# Antibody Fv variants against a Pseudomonas DUF3077 protein

The surface that this antibody Fv covers on the DUF3077 domain-containing protein from Pseudomonas is mostly helical. Exposed leucines, valines and a tyrosine lie among polar side chains, with acidic residues both on the helices and in the adjoining loops.

Target sequence: MIKPSPNPPAPESEENTGTPHRPCPIFTIRPDVDSETLLVHAYETLASANVMATELSSILTGPTCNLTLGIQQMIVLAQLSVNRVLDQLDSPQ

Starting Fv: VH: QITLKESGPTLVKPTQTLTLTCTFSGFSLGKGVRSISWIRQPPGKALEWLASIYLLDLKNYNPSLKSRLTVTKDTSKNQVVLTMTNMDPVDTATYYCARQKSTYYAYWGQGTLVTVSS VL: DIQMTQSPSSLSTSVGDRVTITCRASQDLSNYLAWYQQKPGKAPKLLIYDADSLASGVASRFSGSGSGTDFTFTISSLQPEDVATYFCQQMPLGQATFGQGTKLEIK

Here is the predicted structure of the unmutated complex.
Amino acid sequence: MIKPSPNPPAPESEENTGTPHRPCPIFTIRPDVDSETLLVHAYETLASANVMATELSSILTGPTCNLTLGIQQMIVLAQLSVNRVLDQLDSPQ
Amino acid sequence: QITLKESGPTLVKPTQTLTLTCTFSGFSLGKGVRSISWIRQPPGKALEWLASIYLLDLKNYNPSLKSRLTVTKDTSKNQVVLTMTNMDPVDTATYYCARQKSTYYAYWGQGTLVTVSS
Amino acid sequence: DIQMTQSPSSLSTSVGDRVTITCRASQDLSNYLAWYQQKPGKAPKLLIYDADSLASGVASRFSGSGSGTDFTFTISSLQPEDVATYFCQQMPLGQATFGQGTKLEIK
């Protein structure tokens, strides 16, 4: 019988806990990393994707270039959102 | 106290490679600090961003200068190093390093004037 | 490529006057715009971030407004120590872009 996992917070509250959904083995996030550190990682990942989109658009033409620029705009929007949350975590000080 | 300071040669000859070091103290990259950036200002002209280096070693370069720029860091020494190849008299400028927080720069080094002439 | 158009390029006015400088960004990055003051031979000093937030230790006569692509910087009552060049800054695509500056002088 699978032990019930009442909620994800409960899993790490006692001895061992219910098994939440297992992350992909290649891209595991340590459970002890705080939210700010995770968001900094997301920010830099989005910035890297942005650089790659810029480089790709410089060698493409026509409809393929337009698609790449559209993808880049979505990356920028996500990056701005992550930046806003980071600002909120830092702003009081 | 948060400080940044640029160091390196103040005079270089055309075609030479410029190497500048930014030494910083009072903070570490990460938590609230996005990058250390290099920004230059030719005499009487606007500021021009050159390069940024981030905690996870992402590097971002001014596209018009990318082929000439390299930025690296040594976190154990609190240093960021800019290398710019093939210097020309038009590259004469004051070079600043600055700390990026969010989308702005609240802390700047005092700047170092680099003159490129024979 | 991405440009910030700042107006006016220079301004000469009297102590006590209200000063207004505008910046138009080529890309809408919400309210992520900063204003700096730079005096000769000195590094830039941050005055305003996020379009309208006053940086720590900056006098309350300085203010900013706007969002999207149109931004305004104001000195409510010009003081002698405010003689400087003022410029805006945006960071589209992680690339810092600076306005060309407004040189402010006192008559």
């Amino acid at each position: 019988m699978i032990k019930p996992s009442p909620n994800p917070p409960a899993p790490e509250s006692e001895e061992n806990t219910g098994t939440p959904h297992r992350p992909c083995p290649i891209f595991t996030i340590r459970p002890d990393v705080d939210s700010e550190t995770l968001l900094v990682h997301a920010y830099e990942t989005l910035a890297s994707a942005n650089v790659m989109a810029t480089e790709l658009s410089s060698i493409l033409t026509g409809p393929t270039c337009n698609l790449t620029l559209g993808i880049q705009q979505m990356i920028v929007l996500a990056q701005l959102s992550v930046n806003r949350v980071l600002d909120q975590l830092d702003s009081p000080q | 106290q948060i400080t940044l300071k640029e160091s390196g040669p103040t005079l270089v000859k055309p075609t030479q490679t410029l190497t500048l070091t930014c030494t910083f103290s009072g903070f570490s990259l990460g938590k609230g600090v996005r990058s250390i950036s290099w920004i230059r200002q030719p005499p009487g002209k606007a500021l021009e961003w050159l390069a940024s280096i981030y905690l996870l070693d992402l590097k971002n370069y001014n596209p018009s200068l990318k082929s000439r720029l390299t930025v690296t860091k040594d976190t154990s020494k609190n240093q960021v190093v800019l290398t710019m190849t093939n210097m020309d008299p038009v590259d004469t400028a004051t070079y600043y390093c600055a700390r990026q927080k969010s989308t702005y720069y609240a802390y700047w080094g005092q700047g170092t004037l680099v003159t490129v002439s024979s | 490529d991405i440009q910030m158009t700042q107006s006016p390029s220079s301004l000469s006015t009297s102590v006590g006057d209200r000063v207004t400088i505008t910046c138009r960004a080529s890309q809408d990055l919400s309210n992520y715009l900063a204003w700096y003051q730079q005096k000769p031979g000195k590094a830039p000093k941050l005055l305003i971030y996020d379009a309208d937030s006053l940086a720590s230790g900056v006098a309350s006569r300085f203010s900013g407004s706007g969002s999207g692509t149109d931004f305004t910087f104001t000195i409510s009552s010009l003081q002698p120590e405010d003689v400087a060049t003022y410029f805006c800054q945006q960071m589209p695509l992680g690339q810092a872009t600076f306005g060309q500056g407004t040189k402010l002088e006192i008559k």

Numbering runs sequentially along each chain and follows no antibody scheme. Binder residues are marked VH or VL, and unmarked residues belong to the target. All structures and shifts in binding described here are predictions, not measurements.

In the starting model, CDR-H1 reaches D34, E36 and a patch formed by Y43, N83, L86 and D87. CDR-H2 follows the helix from H41 to S48, CDR-H3 meets N83 and D87, and VL lies around L80. Each mutant is compared with the parent sequence, meaning the best design up to that point.

## VH L55→G with VH T103→S

Combining VH L55→G in CDR-H2 with VH T103→S in CDR-H3 is predicted to diminish binding greatly. In the parent sequence, the leucine's backbone hydrogen-bonds to E44, while the threonine only grazes N83. The mutant cannot be placed reliably on the target. Glycine may loosen the loop that presents the backbone to E44, but the effects of the two changes cannot be separated.

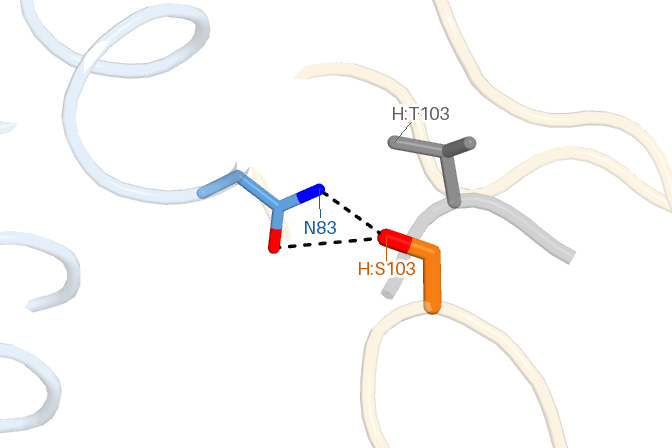
VH T103→S beside N83, with the old side chain in gray, the new one in orange and the target in blue. These views use one predicted model apiece and draw its polar contacts as dashes; the text counts only contacts that most of the models share.

## VH R34→T

The CDR-H1 mutant VH R34→T ranks far lower than the parent sequence. Arginine lies against Y43 and L86, hydrogen-bonds to N83 and forms a salt bridge with D87. Threonine is short and neutral, so it probably cannot span this mixed hydrophobic and acidic patch, although its binding mode is left uncertain.

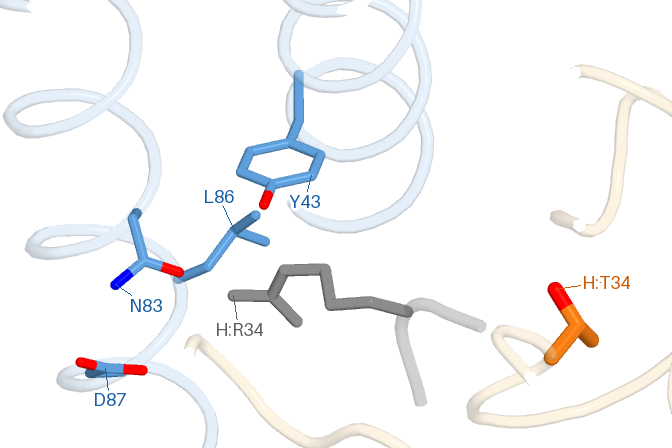
VH R34→T laid onto the parent's pose, with Y43, N83, L86 and D87.

## VH L56→Y

With VH L56→Y in CDR-H2, expected affinity is about the same, and the change is not kept. Tyrosine rests against H41 and E44 as leucine does, and preserves the backbone hydrogen bond to E44. Contacts appear elsewhere, including VH N60 with V51, but bring no net gain. The position seems to have room for a ring without needing one.

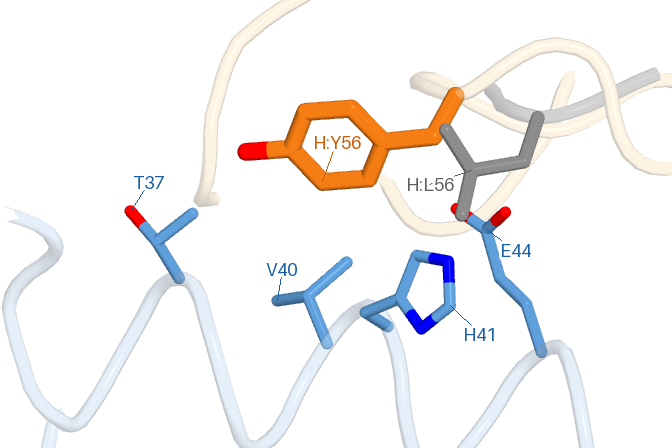
VH L56→Y near T37, V40, H41 and E44.

## VL D50→K

VL D50→K, in CDR-L2, is expected to reduce affinity. The aspartate sits close to the like-charged D87, so a lysine might seem a natural way to turn repulsion into attraction. Yet the mutant yields no dependable model of the complex, and the known contacts do not explain the loss.

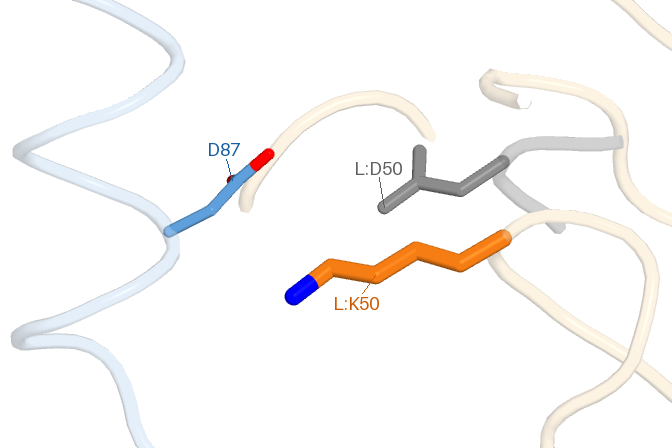
VL D50→K next to D87.

## VH L56→I

The mutant VH L56→I ranks far worse. Leucine touches H41 and E44 and bonds to E44 through its backbone, whereas the isoleucine version has no trustworthy placement. Since the larger tyrosine is tolerated, shape is a likelier cause than size. Isoleucine branches at the β-carbon, next to the main chain, and may distort this part of CDR-H2.

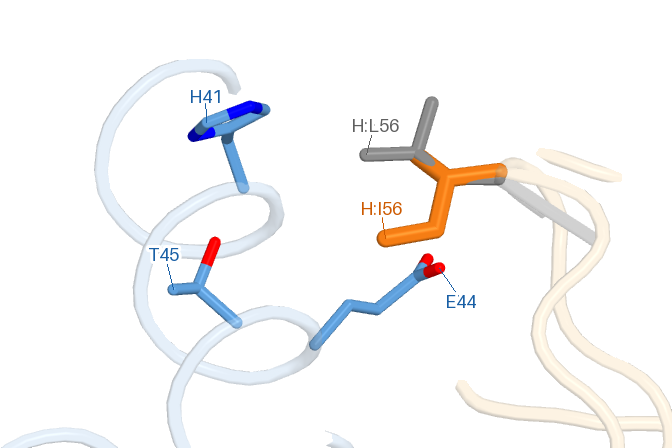
VH L56→I overlaid on the parent's pose, with H41, E44 and T45.

## VL Y32→W

Binding is predicted to diminish with VL Y32→W in CDR-L1. The tyrosine lies against L80 and R84, and hydrogen-bonds to their backbone and to the N83 and R84 side chains. Where tryptophan would sit is unclear. It is bulkier and lacks the hydroxyl, so it plausibly fits this polar arrangement less well.

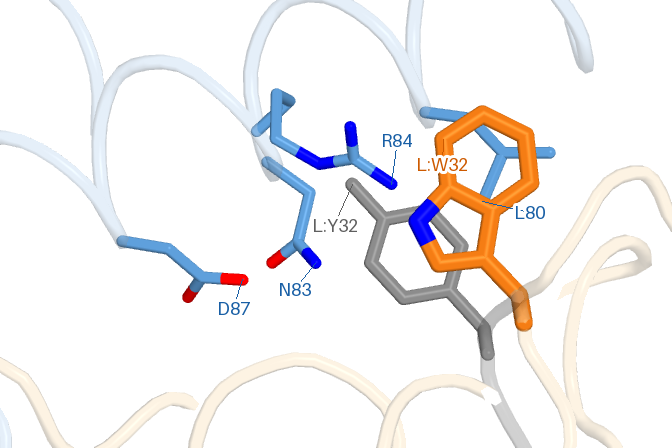
VL Y32→W among L80, N83, R84 and D87.

## VH L55→Y

VH L55→Y ranks lower than the parent sequence. The leucine's hydrogen bond to E44 comes from its backbone, which tyrosine could in principle supply too, but the mutant complex is too uncertain to show whether it does. Together with the earlier glycine-containing mutant, this tentatively suggests that the loop prefers a medium aliphatic side chain here.

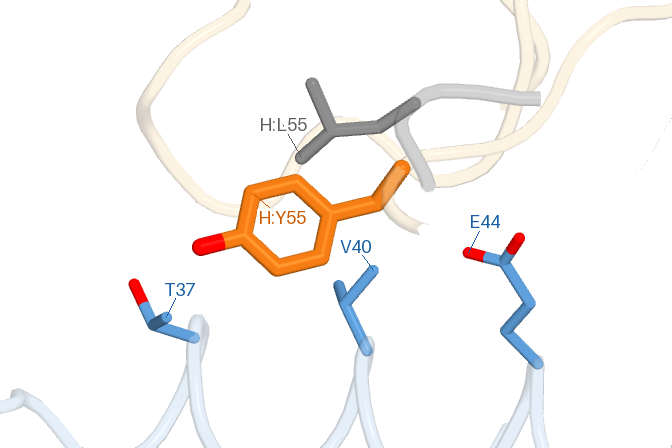
VH L55→Y near T37, V40 and E44.

## VH K31→D

The charge reversal VH K31→D in CDR-H1 is expected to reduce affinity sharply. Lysine forms a salt bridge with D34 and leans against E36. No reliable structure emerges for the mutant, but an aspartate facing these acidic residues would probably replace attraction with repulsion.

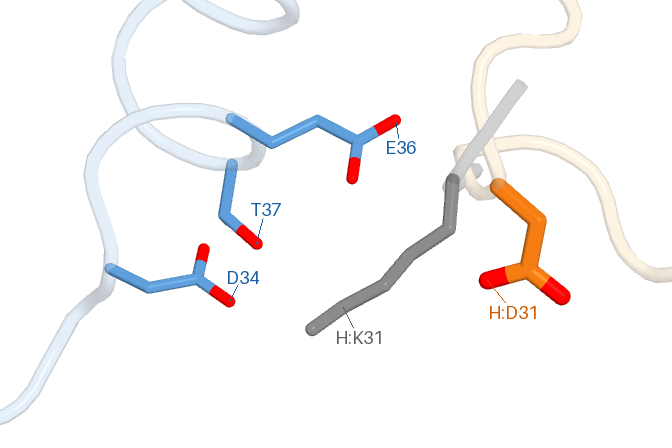
VH K31→D with D34, E36 and T37.

## VH K101→G with VH S102→R

Together, the CDR-H3 changes VH K101→G and VH S102→R rank far worse. The lysine only brushes D90 and Q93, while the serine hydrogen-bonds to N83 and D87; the new residues' contacts cannot be assigned with confidence. Arginine may be too large for the serine's place despite the acids nearby, or glycine may make the loop too flexible.

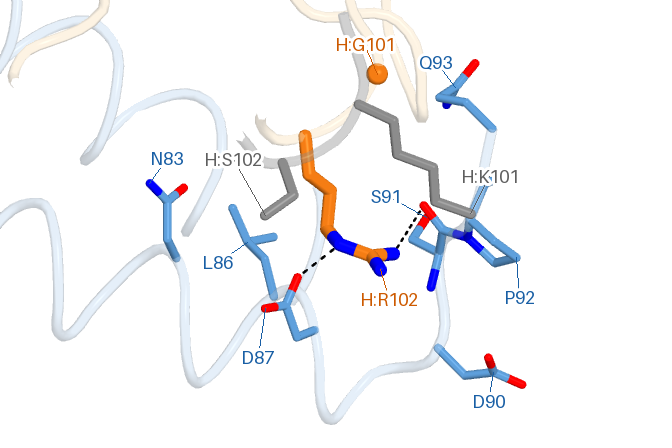
VH K101→G and VH S102→R with N83, L86, D87 and the stretch from D90 to Q93.

## VL S30→F with VL L93→Y

Pairing VL S30→F in CDR-L1 with VL L93→Y in CDR-L3 is predicted to boost binding, and this mutant becomes the parent sequence. Serine scarcely reaches R84, whereas phenylalanine covers L77 and L80. Tyrosine meets V76, in place of leucine's contacts with N50 and Q72.

Both rings thus land on hydrophobic helix surface, whose burial may explain the gain, though neither can be credited alone. Elsewhere, VH R34 adds a salt bridge to D90, VH Q100 hydrogen-bonds to Y43, and VH N60 meets V51.

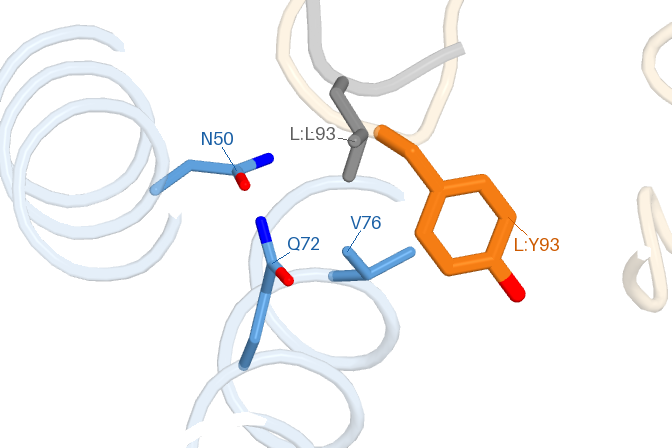
VL L93→Y with N50, Q72 and V76.

## VH L58→H

Against the new parent sequence, VH L58→H in CDR-H2 ranks lower. Leucine contacts A47 and S48; histidine shifts to E44 and S48, and the backbone hydrogen bond from VL P92 to N50 disappears. The ring seems to give up a hydrophobic contact without making a hydrogen bond in return.

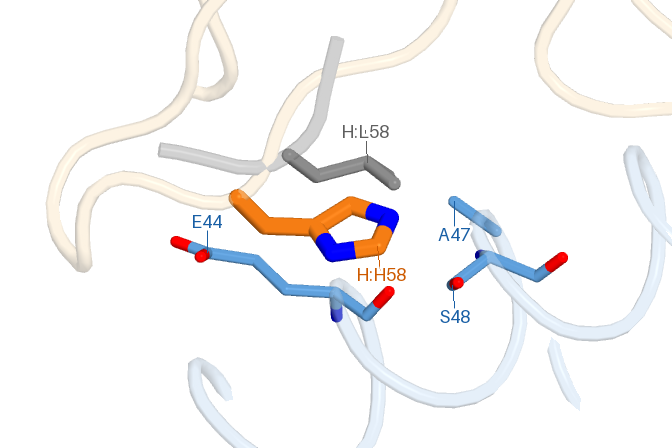
VH L58→H beside E44, A47 and S48.

## VH S35→G

VH S35→G, in CDR-H1, is expected to reduce affinity. Neither residue is in sustained contact with the target, so the interface offers no direct explanation. One possibility is that serine helps hold the loop that carries its neighbor, VH R34.

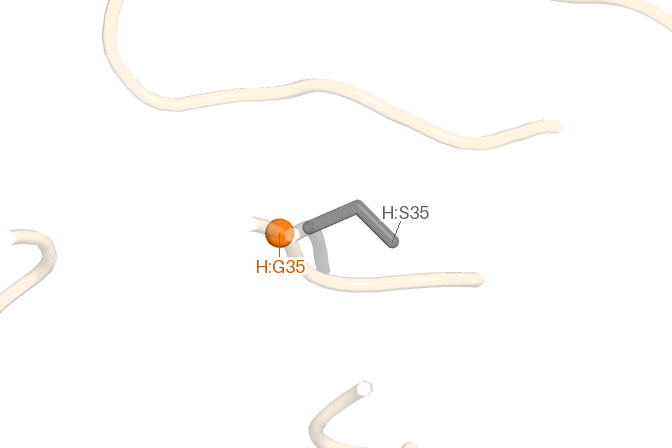
VH S35→G, with no target residue near enough to be drawn.

## VL P92→V

The CDR-L3 mutant VL P92→V ranks higher and is carried forward. The backbone hydrogen bond to N50 remains, while the side-chain contact moves from L80 to V76. Valine may fit this hydrophobic surface better, or removing the proline ring may let the loop settle. The gain comes despite a lost contact between VH K101 and Q93.

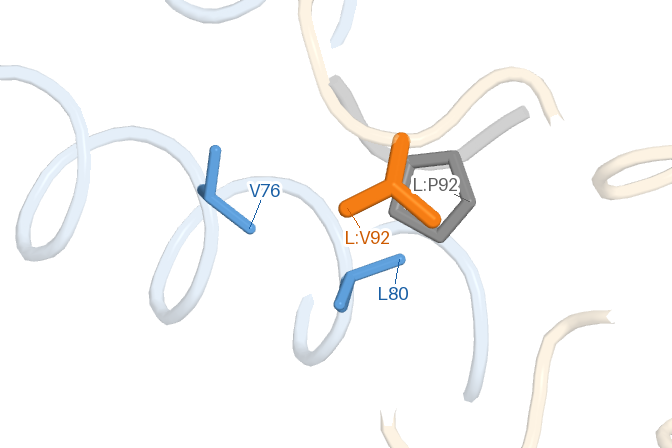
VL P92→V near V76 and L80.

## VH R34→K

VH R34→K leaves predicted binding essentially unchanged, and arginine stays in the parent sequence. Lysine retains the contacts with Y43 and L86, the hydrogen bond to the N83 side chain and the salt bridge with D87. It loses the links to D90 and the N83 backbone, which suggests that these are dispensable while a long, positive side chain fills the site.

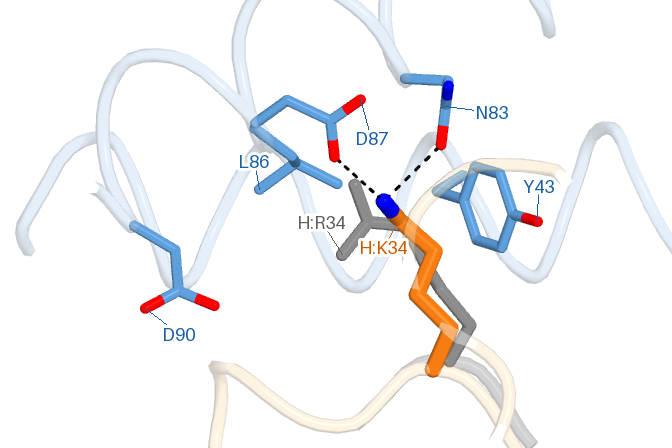
VH R34→K with Y43, N83, L86, D87 and D90.

## VH R34→T on the current parent sequence

Made alongside the retained VL changes, VH R34→T again ranks far lower. This time the complex can be interpreted: threonine keeps none of arginine's contacts with Y43, N83, L86, D87 or D90. VH K31 also lets go of D34, E36 and T37, and a new backbone hydrogen bond from VH G32 to E36 does not compensate. The long side chain therefore appears to help position the rest of CDR-H1.

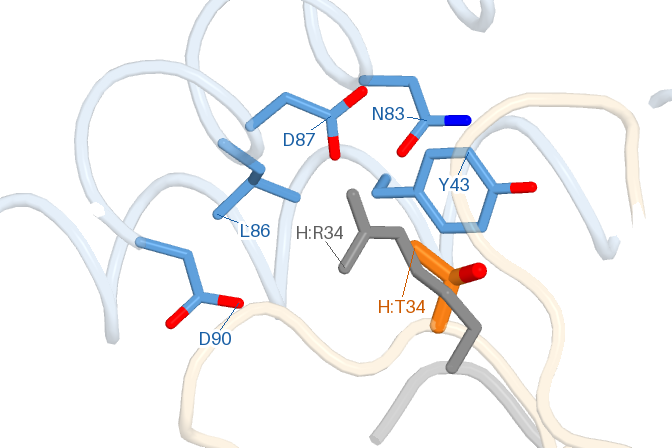
VH R34→T with Y43, N83, L86, D87 and D90.

## VL F30→L

The mutant VL F30→L ranks about level with the parent sequence, which keeps its phenylalanine. The ring lies against L77 and L80, while leucine only skims them. Either light hydrophobic cover is enough, or this position contributes little to the earlier paired gain.

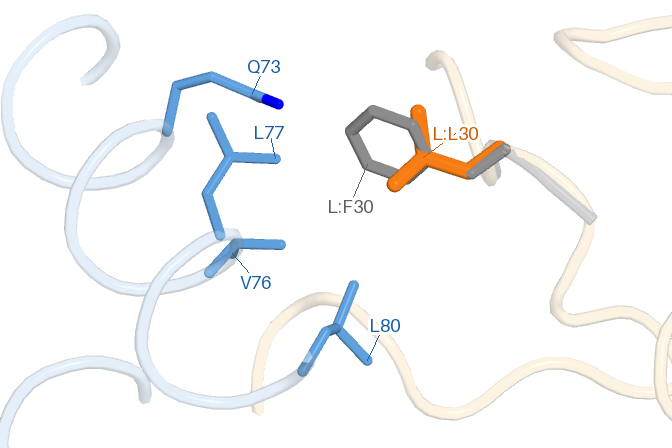
VL F30→L near Q73, V76, L77 and L80.

## VH L58→Q

VH L58→Q is expected to enhance affinity and enters the parent sequence. Where leucine touches A47 and S48, glutamine lies along E44 and S48 and hydrogen-bonds to S48. Histidine reaches the same residues without that bond, so the flexible amide's hydrogen bonding is a plausible difference.

Nearby, VH N60 also bonds to S48, VH Y54 picks up A47 and VH L55 meets V40. In exchange, VH K31 loses contact with V40, and VL Y93 loses a backbone hydrogen bond to T54.

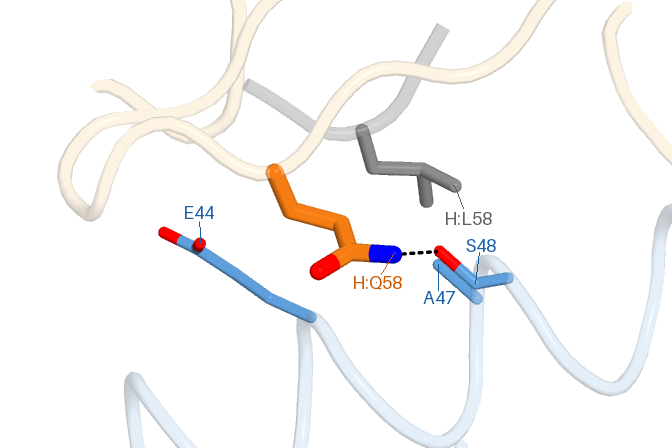
VH L58→Q beside E44, A47 and S48.

## VH R34→L with VL Y93→T

Making VH R34→L and VL Y93→T together is predicted to diminish binding severely. In the parent sequence, arginine engages Y43, N83, L86, D87 and D90, and tyrosine rests on Q72 and V76. The mutant has no convincing bound arrangement. Losing the positive charge is a likely cause, consistent with the other VH R34 mutants, but the smaller VL side chain may also contribute.

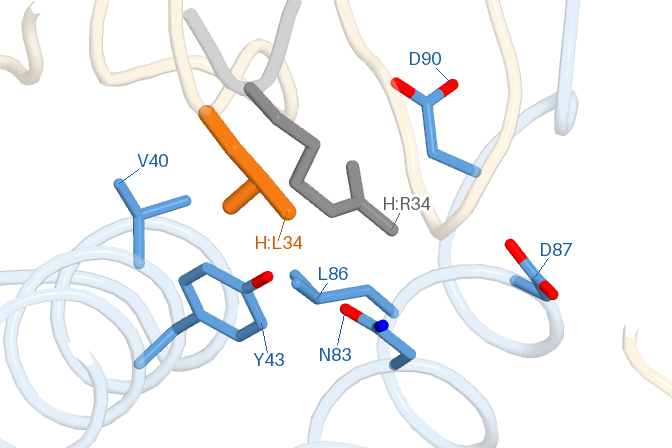
VH R34→L with V40, Y43, N83, L86, D87 and D90.

## The resulting design

The best design overall carries VH L58→Q, VL S30→F, VL P92→V and VL L93→Y. It ranks far better than the starting Fv, and its interface is predicted with confidence.

Final Fv: VH: QITLKESGPTLVKPTQTLTLTCTFSGFSLGKGVRSISWIRQPPGKALEWLASIYLLDQKNYNPSLKSRLTVTKDTSKNQVVLTMTNMDPVDTATYYCARQKSTYYAYWGQGTLVTVSS VL: DIQMTQSPSSLSTSVGDRVTITCRASQDLFNYLAWYQQKPGKAPKLLIYDADSLASGVASRFSGSGSGTDFTFTISSLQPEDVATYFCQQMVYGQATFGQGTKLEIK

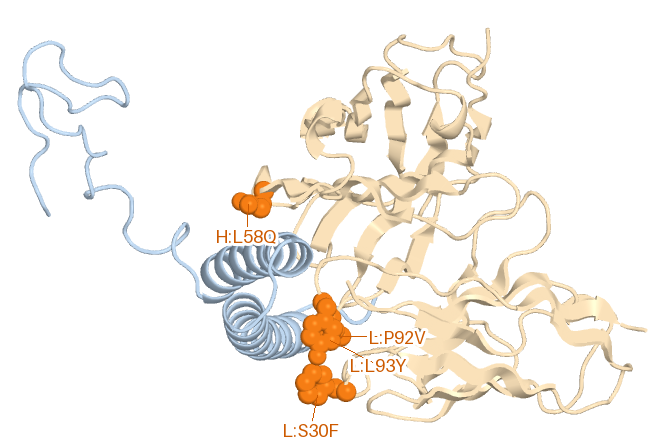
The final complex, with the target in pale blue, the binder in pale orange and the side chains that differ from the start as orange spheres.

## What this target wants from a binder

The predictions favor long, positive side chains in CDR-H1. At VH 34, arginine or lysine can lie across Y43 and L86 and still reach N83 and D87. At VH 31, lysine complements D34 and E36.

Along the helix bearing E44, the favored CDR-H2 presents its backbone for hydrogen bonding, with leucine at VH 55 and leucine or tyrosine at VH 56. Glutamine at VH 58, bonding to S48, ranks better than leucine, while histidine ranks worse.

Over V76, L77 and L80, the models favor hydrophobic cover from VL: valine at 92, and tyrosine at 93 together with phenylalanine or leucine at 30. VL Y32 and VH S35 are best retained, as is VH S102, although the evidence for that serine comes only from a paired change.

The predictions argue most strongly against a short, neutral residue at VH 34, an acid at VH 31 and β-branched isoleucine at VH 56. Every mutant that introduces a loop glycine also ranks lower, though only VH S35→G tests that alone. Added positive charge is no general remedy on this acidic surface, as VL D50→K shows: it appears to help only where the side chain also fits.